Student: The target is a DUF3168 domain-containing protein from Alphaproteobacteria: MQPLTNDATTALLRALRASFVRFGGVAFEDIASRSWASITFTGARHEIMLRLDGDQADAAATAFLSNLEAAEFRLRGHILADIALLSEERSVGPGGSPRVRMRLEALTVEDG

The starting binder is a nanobody: QVQLVESGGGLVQAGGSLRLSCAASGRGVRINLMAWFRRAPGKEREFVAAILVYQGNTYYTDSVKGRFTISRDHAKNTVSLQMNSLRPEDTAVYYCAADSYYPGGGIMHDSWGQGTRVTVSA

This is the structural model for those sequences.
């Protein structure tokens, strides 16, 4: 993991965790971040696999996705330049409780 | 591929205003950044303004601050440049540029329009 992407990754995961606190939380199964530069900005591109478990998993996923385009994510030292759903899988986890896995792609830029 | 089409250029007297628009099109693509650059006769292309499309953060070169405003309209893939208090030195061909990607595709793309001419007469 590159040091610059660690800071952006940490800020992004913190904001995503906050989005799920009232639904019982979230687990991150995989995180891959890579540096990028645009015509005018430097930042990182993140692919995140997250998992929601429990009776509120489906409701949490629906609430998160329904507000995704309007949500404001505050990242210390960074700006969320975009976030998109790549895939979603709704299933039943161990013990019969609902489970949702979502793969997200996010772009962050350094707040210089 | 993203296609960018500029419009709104023309001839205007010094002190006047123009509004440029840039429409972006492309199937399955997301645009995260749009920008305006300009090239005056005999000069190199220079940055004018940029907007991060998702949250709306804006950036300007010093010579246009307070006079130009970049904004997105209700269609997320369309941005505008409102140019007020125009000066003869603003005369240039204005180019729209965008950074874009296909979600999950792994590659970022830079795209440029063909430009729209702005002439500011004394």
């Amino acid at each position: 993991m590159q040091p610059l992407t660690n800071d952006a990754t940490t800020a992004l995961l913190r904001a995503l965790r906050a989005s799920f606190v009232r639904f019982g939380g979230v687990a991150f199964e995989d995180i891959a971040s890579r540096s990028w530069a645009s015509i005018t900005f430097t930042g990182a591109r993140h692919e995140i696999m997250l998992r929601l478990d429990g009776d509120q998993a489906d409701a949490a996923a629906t609430a998160f996705l329904s507000n995704l385009e309007a949500a404001e994510f505050r990242l210390r030292g960074h700006i969320l330049a975009d976030i998109a759903l790549l895939s979603e899988e709704r299933s039943v986890g161990p013990g019969g409780s609902p489970r949702v896995r979502m793969r997200l792609e996010a772009l962050t830029v350094e707040d210089g | 591929q993203v296609q960018l089409v500029e419009s709104g250029g023309g001839l205007v007297q010094a002190g006047g205003s123009l509004r440029l628009s840039c429409a972006a099109s492309g199937r399955g693509v997301r645009i995260n950044l749009m920008a305006w650059f300009r090239r005056a006769p005999g000069k190199e292309r220079e940055f004018v303004a940029a907007i991060l499309v998702y949250q709306g953060n804006t950036y300007y070169t010093d010579s246009v601050k307070g006079r130009f405003t970049i904004s997105r309209d209700h269609a997320k893939n369309t941005v505008s440049l409102q140019m007020n208090s125009l000066r003869p030195e603003d005369t240039a061909v204005y180019y729209c540029a965008a950074d874009s990607y296909y979600p999950g595709g792994g590659i970022m793309h830079d795209s440029w329009g063909q430009g729209t001419r702005v002439t500011v007469s004394a």

How does it sit?

Tutor: All structures and outcomes here are computed, not measured. With each chain numbered sequentially, the binder's CDR1 and CDR2 loops reach target Phe41, Glu69 and the Ile79–Ala84 strand, while CDR3 covers target Trp36, Ile39 and Leu107.

Student: Would Tyr54→Val/Tyr102→His tighten or loosen the predicted grip?

Tutor: Loosen it, so the start remains the incumbent. Binder Tyr54 lies along target Leu80–Ile83 and hydrogen-bonds to nearby backbone, whereas binder Tyr102 hardly engages. Valine may be too short, but the variant cannot be placed reliably.

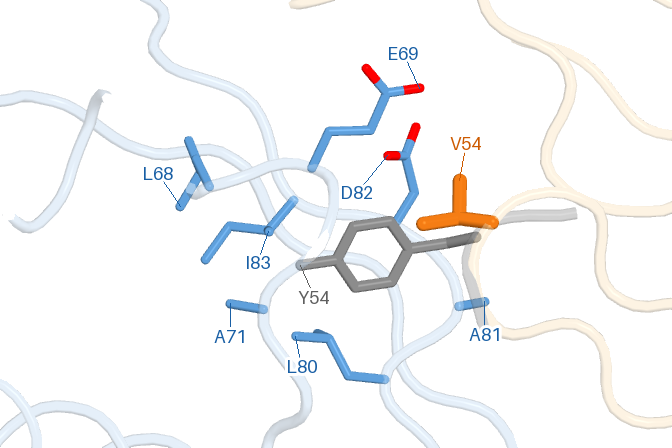
Tyr54→Val, old side chain gray and new orange, with target residues including Glu69 and Leu80–Ile83 in blue. Here and below, any dashes link polar atoms that lie close in one sampled model; only those that persist from model to model count as bonds in the text.

Student: What is the expected effect of Gln55→His/Tyr101→Asp?

Tutor: It is expected to diminish binding. Binder Gln55 only grazes the target, but Tyr101 hydrogen-bonds to target Asp82, which another aspartate might repel. The variant's position is uncertain.

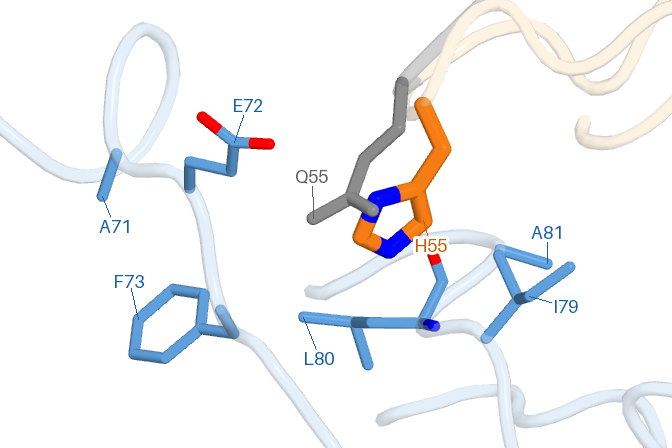
Gln55→His, overlaid on the earlier design's pose, near target Ala71–Phe73 and Leu80.

Student: Does Leu33→Ser/Tyr54→Arg make a better binder?

Tutor: Yes, a far better one by prediction, and it becomes the incumbent. Binder Arg54 adds salt bridges to target Glu69 and Asp82, while Ser33 keeps target Phe41 and releases Ile39. Matching those negative charges plausibly helps, though neither swap is tested alone.

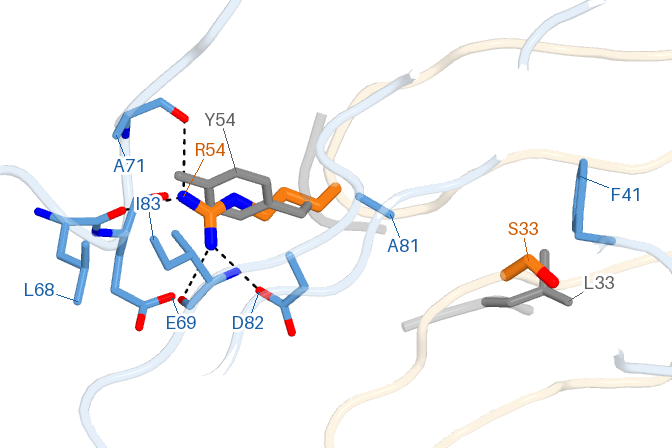
Leu33→Ser/Tyr54→Arg with target Phe41, Glu69 and Asp82.

Student: Would you expect Arg54→Leu/Asp110→Glu to help engagement?

Tutor: Yes, it is predicted to help, and both swaps carry forward. Binder Leu54 gives up the salt bridges but adds packing against target Leu80 and Ala81, so charge seems dispensable there. The longer binder Glu110 gains a hydrogen bond to target Ile39's backbone.

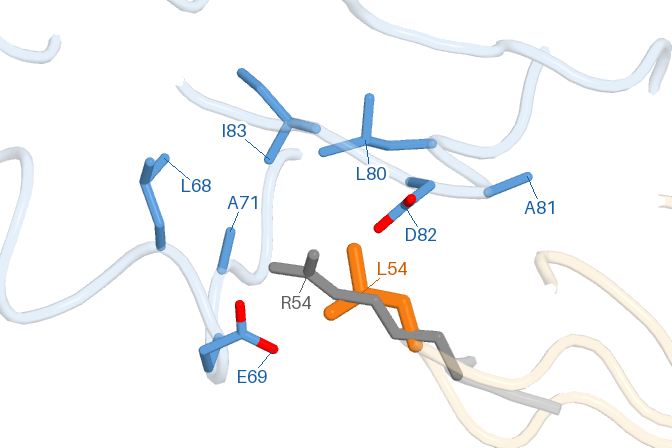
Arg54→Leu with target Glu69 and Leu80–Ile83.

Student: Would Arg30→Lys/Asn32→Val tighten or loosen the modelled grip?

Tutor: Tighten it, giving a new incumbent. Binder Lys30 keeps the salt bridge to target Asp82 but not Glu69. Val32 shifts from target Leu107 to Ala81, a nonpolar pairing that may suit this strand.

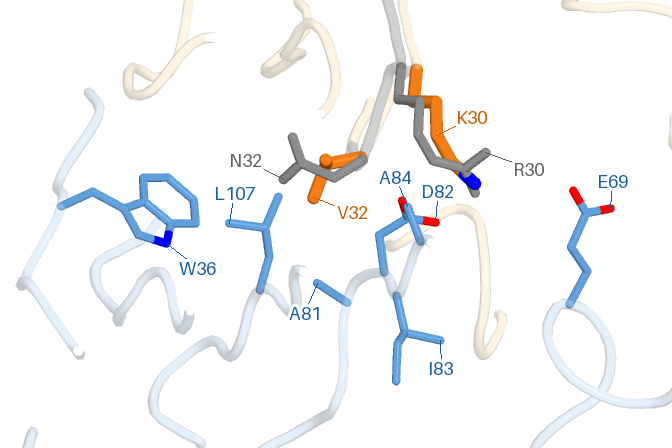
Arg30→Lys/Asn32→Val with target Glu69, Ala81, Asp82 and Leu107.

Student: What should Leu52→Trp/Gly104→Asn do to binding?

Tutor: It is expected to diminish it sharply. Binder Trp52 adds target Trp36 and Ala81, and Asn104 adds target Leu86 and Arg103, yet binder Ser33, Leu54 and Gln55 each lose a contact. The extra bulk may displace them.

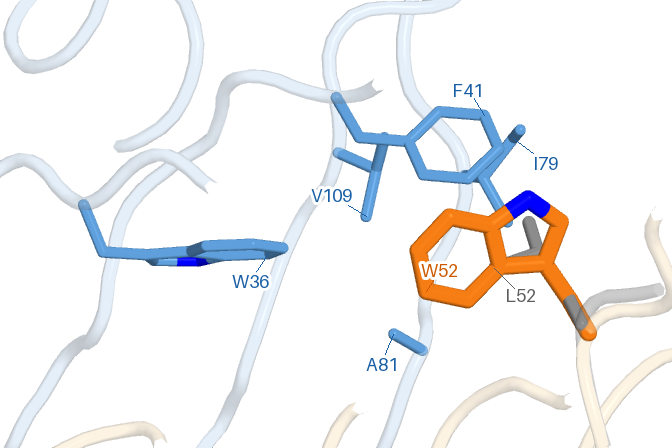
Leu52→Trp with target Trp36, Phe41 and Ile79.

Student: Does Ala50→Phe/Asn57→Phe improve the binder?

Tutor: No, it is predicted to be far worse. Binder Phe57 still meets target Ile79, but positions 50 and 59 both lose target Phe41, with Phe50 resting on target Thr40. Crowding is a possible cause.

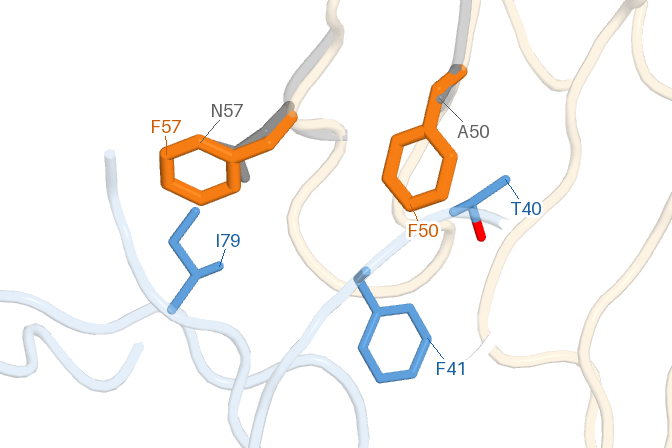
Ala50→Phe/Asn57→Phe with target Thr40, Phe41 and Ile79.

Student: Would you expect Gln55→Trp/Met108→Ala to aid engagement?

Tutor: No, I expect it to hinder engagement greatly. Binder Trp55 reaches target Ala71–Phe73 but abandons Ile79 and the hydrogen bond to Leu80's backbone. The short binder Ala108 loses target Leu107. Either loss could matter.

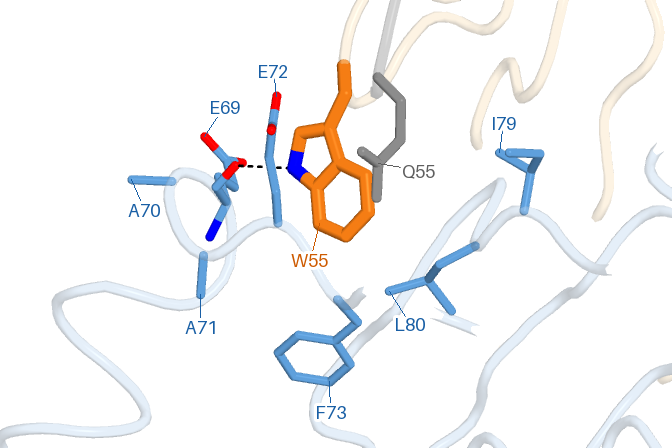
Gln55→Trp with target Glu69–Phe73, Ile79 and Leu80.

Student: Would Ala50→Ser/Tyr59→Leu tighten or loosen the computed hold?

Tutor: Loosen it. Both original side chains touch target Phe41, whereas binder Ser50 turns to target Thr40 and Leu59 finds no stable partner. Uncovering that aromatic ring is probably costly.

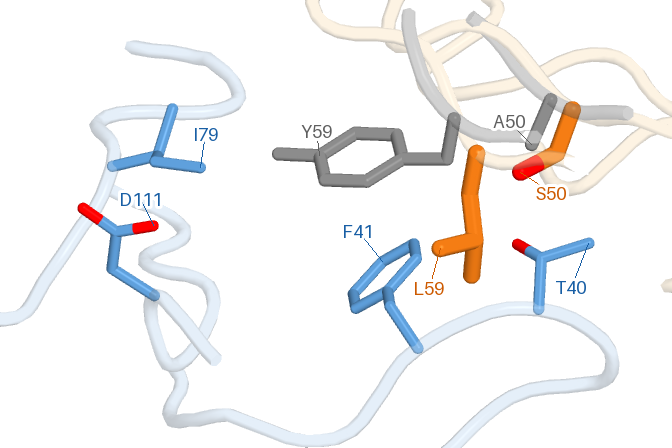
Ala50→Ser/Tyr59→Leu with target Thr40 and Phe41.

Student: What effect is expected from Ala50→Leu/Glu110→Asp?

Tutor: Much weaker predicted binding. Binder Leu50 touches target Thr40 and Phe41, but binder Tyr59 loses that ring, again suggesting crowding. The shorter Asp110 drops the hydrogen bond to target Ile39.

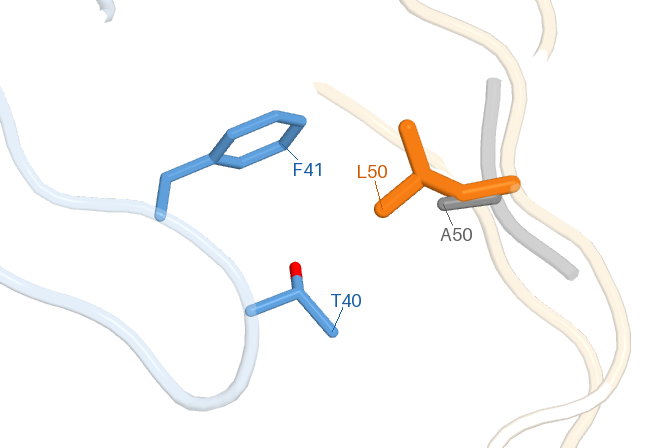
Ala50→Leu with target Thr40 and Phe41.

Student: Does Val32→Tyr/Leu54→Tyr make a better binder?

Tutor: No, a worse one by prediction. Binder Tyr32 trades target Ala81 for Trp36 and Leu107, and Tyr54 extends to target Phe73 and Ile83. Fitting these rings may be why binder Gln55 leaves target Ile79 and binder Glu110 loses its hydrogen bond.

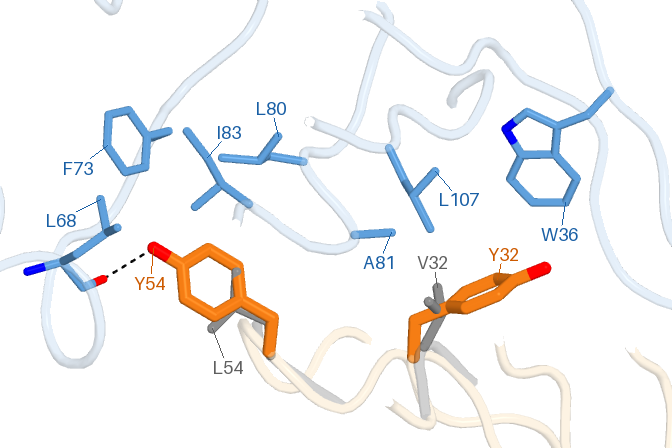
Val32→Tyr/Leu54→Tyr with target Trp36, Phe73, Ala81 and Leu107.

Student: Would Asp99→Met/Tyr101→Phe help it engage?

Tutor: No, it is predicted to hinder engagement severely. Both side chains still nestle against the target, but the hydrogen bonds from binder Asp99 to target Ser38 and binder Tyr101 to target Asp82 vanish. Nonpolar contact apparently cannot replace the pair.

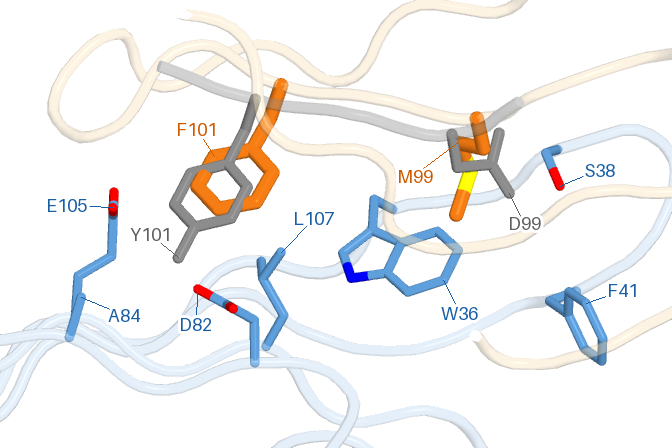
Asp99→Met/Tyr101→Phe with target Trp36, Ser38 and Asp82.

Student: Would Val32→Tyr/Met108→Trp tighten or loosen the predicted grip?

Tutor: Loosen it greatly. Both new rings press on target Trp36 and Leu107, perhaps competing for room. Meanwhile, binder Gln55 and Gly106 lose their hydrogen bonds to target Leu80 and Arg45.

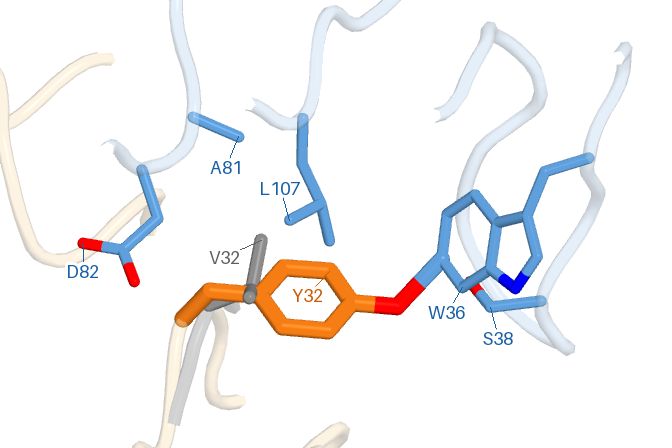
Val32→Tyr with target Trp36, Ala81 and Leu107.

Student: How should Lys30→Val/Pro103→Tyr affect binding?

Tutor: It is expected to diminish it. Binder Tyr103 keeps target Ala84 and adds Leu86, but uncharged Val30 cannot form the salt bridge to target Asp82. That loss may outweigh the added packing.

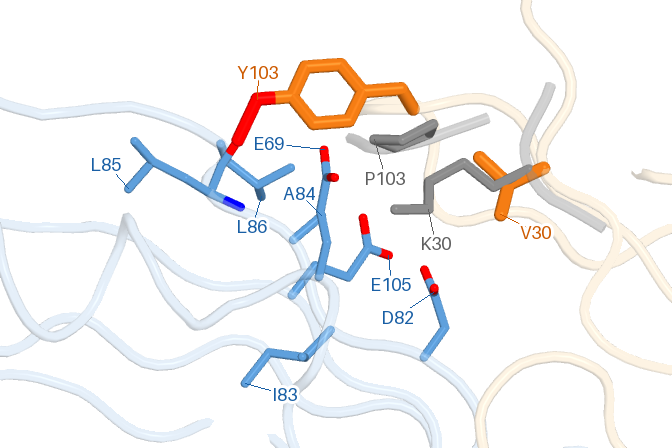
Lys30→Val/Pro103→Tyr with target Asp82, Ala84 and Leu86.

Student: Does Ala35→Ser/Leu54→Ile improve on the incumbent?

Tutor: No, it is modelled as worse. Binder Ser35 gains a hydrogen bond to target Thr40, but Ile54 retains only target Asp82, losing Glu69, Leu80 and Ala81. Branching close to the backbone may fit poorly, consistent with the Val54 trial.

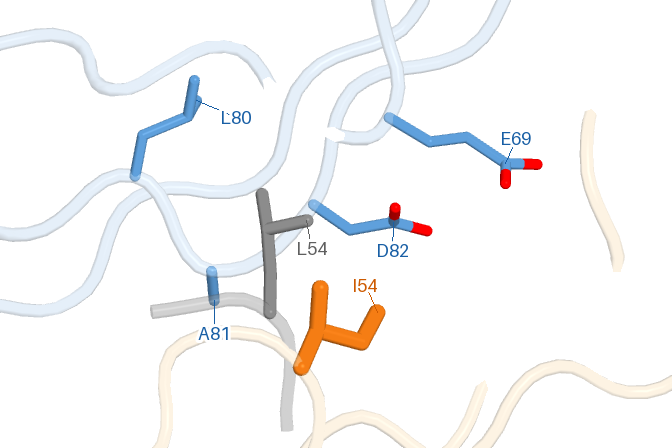
Leu54→Ile with target Glu69 and Leu80–Asp82.

Student: Would you expect Val32→Asn/Gly106→Ala to help engagement?

Tutor: No, a large drop is predicted. Polar Asn32 leaves target Ala81 for Leu107. Binder Ala106 loses the backbone hydrogen bond to target Arg45, although binder Tyr102 and Gly105 take it up, so the contacts explain the drop only partly.

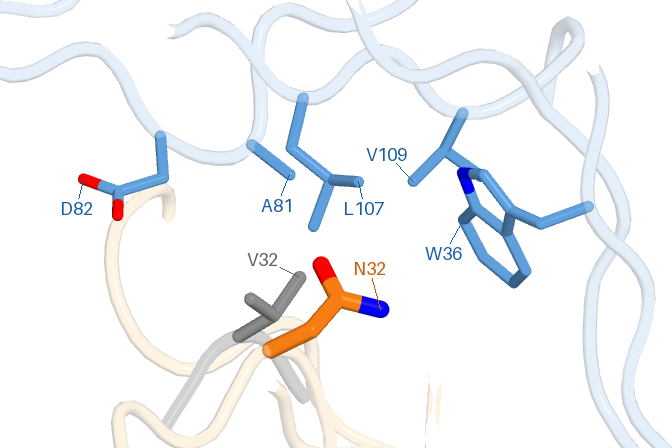
Val32→Asn with target Ala81 and Leu107.

Student: Which design ranks highest overall?

Tutor: The incumbent carrying Arg30→Lys/Asn32→Val/Leu33→Ser/Tyr54→Leu/Asp110→Glu, predicted to bind far better than the start, with a confidently modelled interface: QVQLVESGGGLVQAGGSLRLSCAASGRGVKIVSMAWFRRAPGKEREFVAAILVLQGNTYYTDSVKGRFTISRDHAKNTVSLQMNSLRPEDTAVYYCAADSYYPGGGIMHESWGQGTRVTVSA

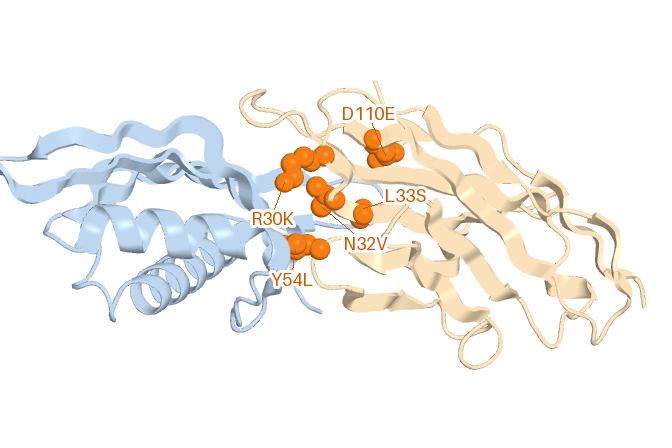
The final complex, target pale blue and binder pale orange, with side chains that differ from the start as orange spheres.

Student: What does this target want from a binder?

Tutor: Because the swaps come in pairs, individual preferences are inferences. Along target Ile79–Asp82, the predictions favor moderately sized nonpolar side chains, binder Val32 and Leu54, flanked by polar partners. Binder Lys30 offers target Asp82 a positive charge, binder Tyr101 offers it a hydroxyl, and Gln55 bonds to the target's backbone.

Around target Phe41, they favor small binder residues at 33 and 50, with Leu52 and Tyr59 covering the ring. In CDR3, they favor flexible Met108 against target Trp36 and Leu107, and hydrogen bonds from binder Asp99, Gly106 and Glu110 to target Ser38, Arg45 and Ile39, respectively.

They disfavor aromatic bulk at binder positions 32, 50, 52, 55 and 108, valine or isoleucine at 54, and removing those polar partners. A larger side chain that gains contacts here often does so while its neighbors lose theirs.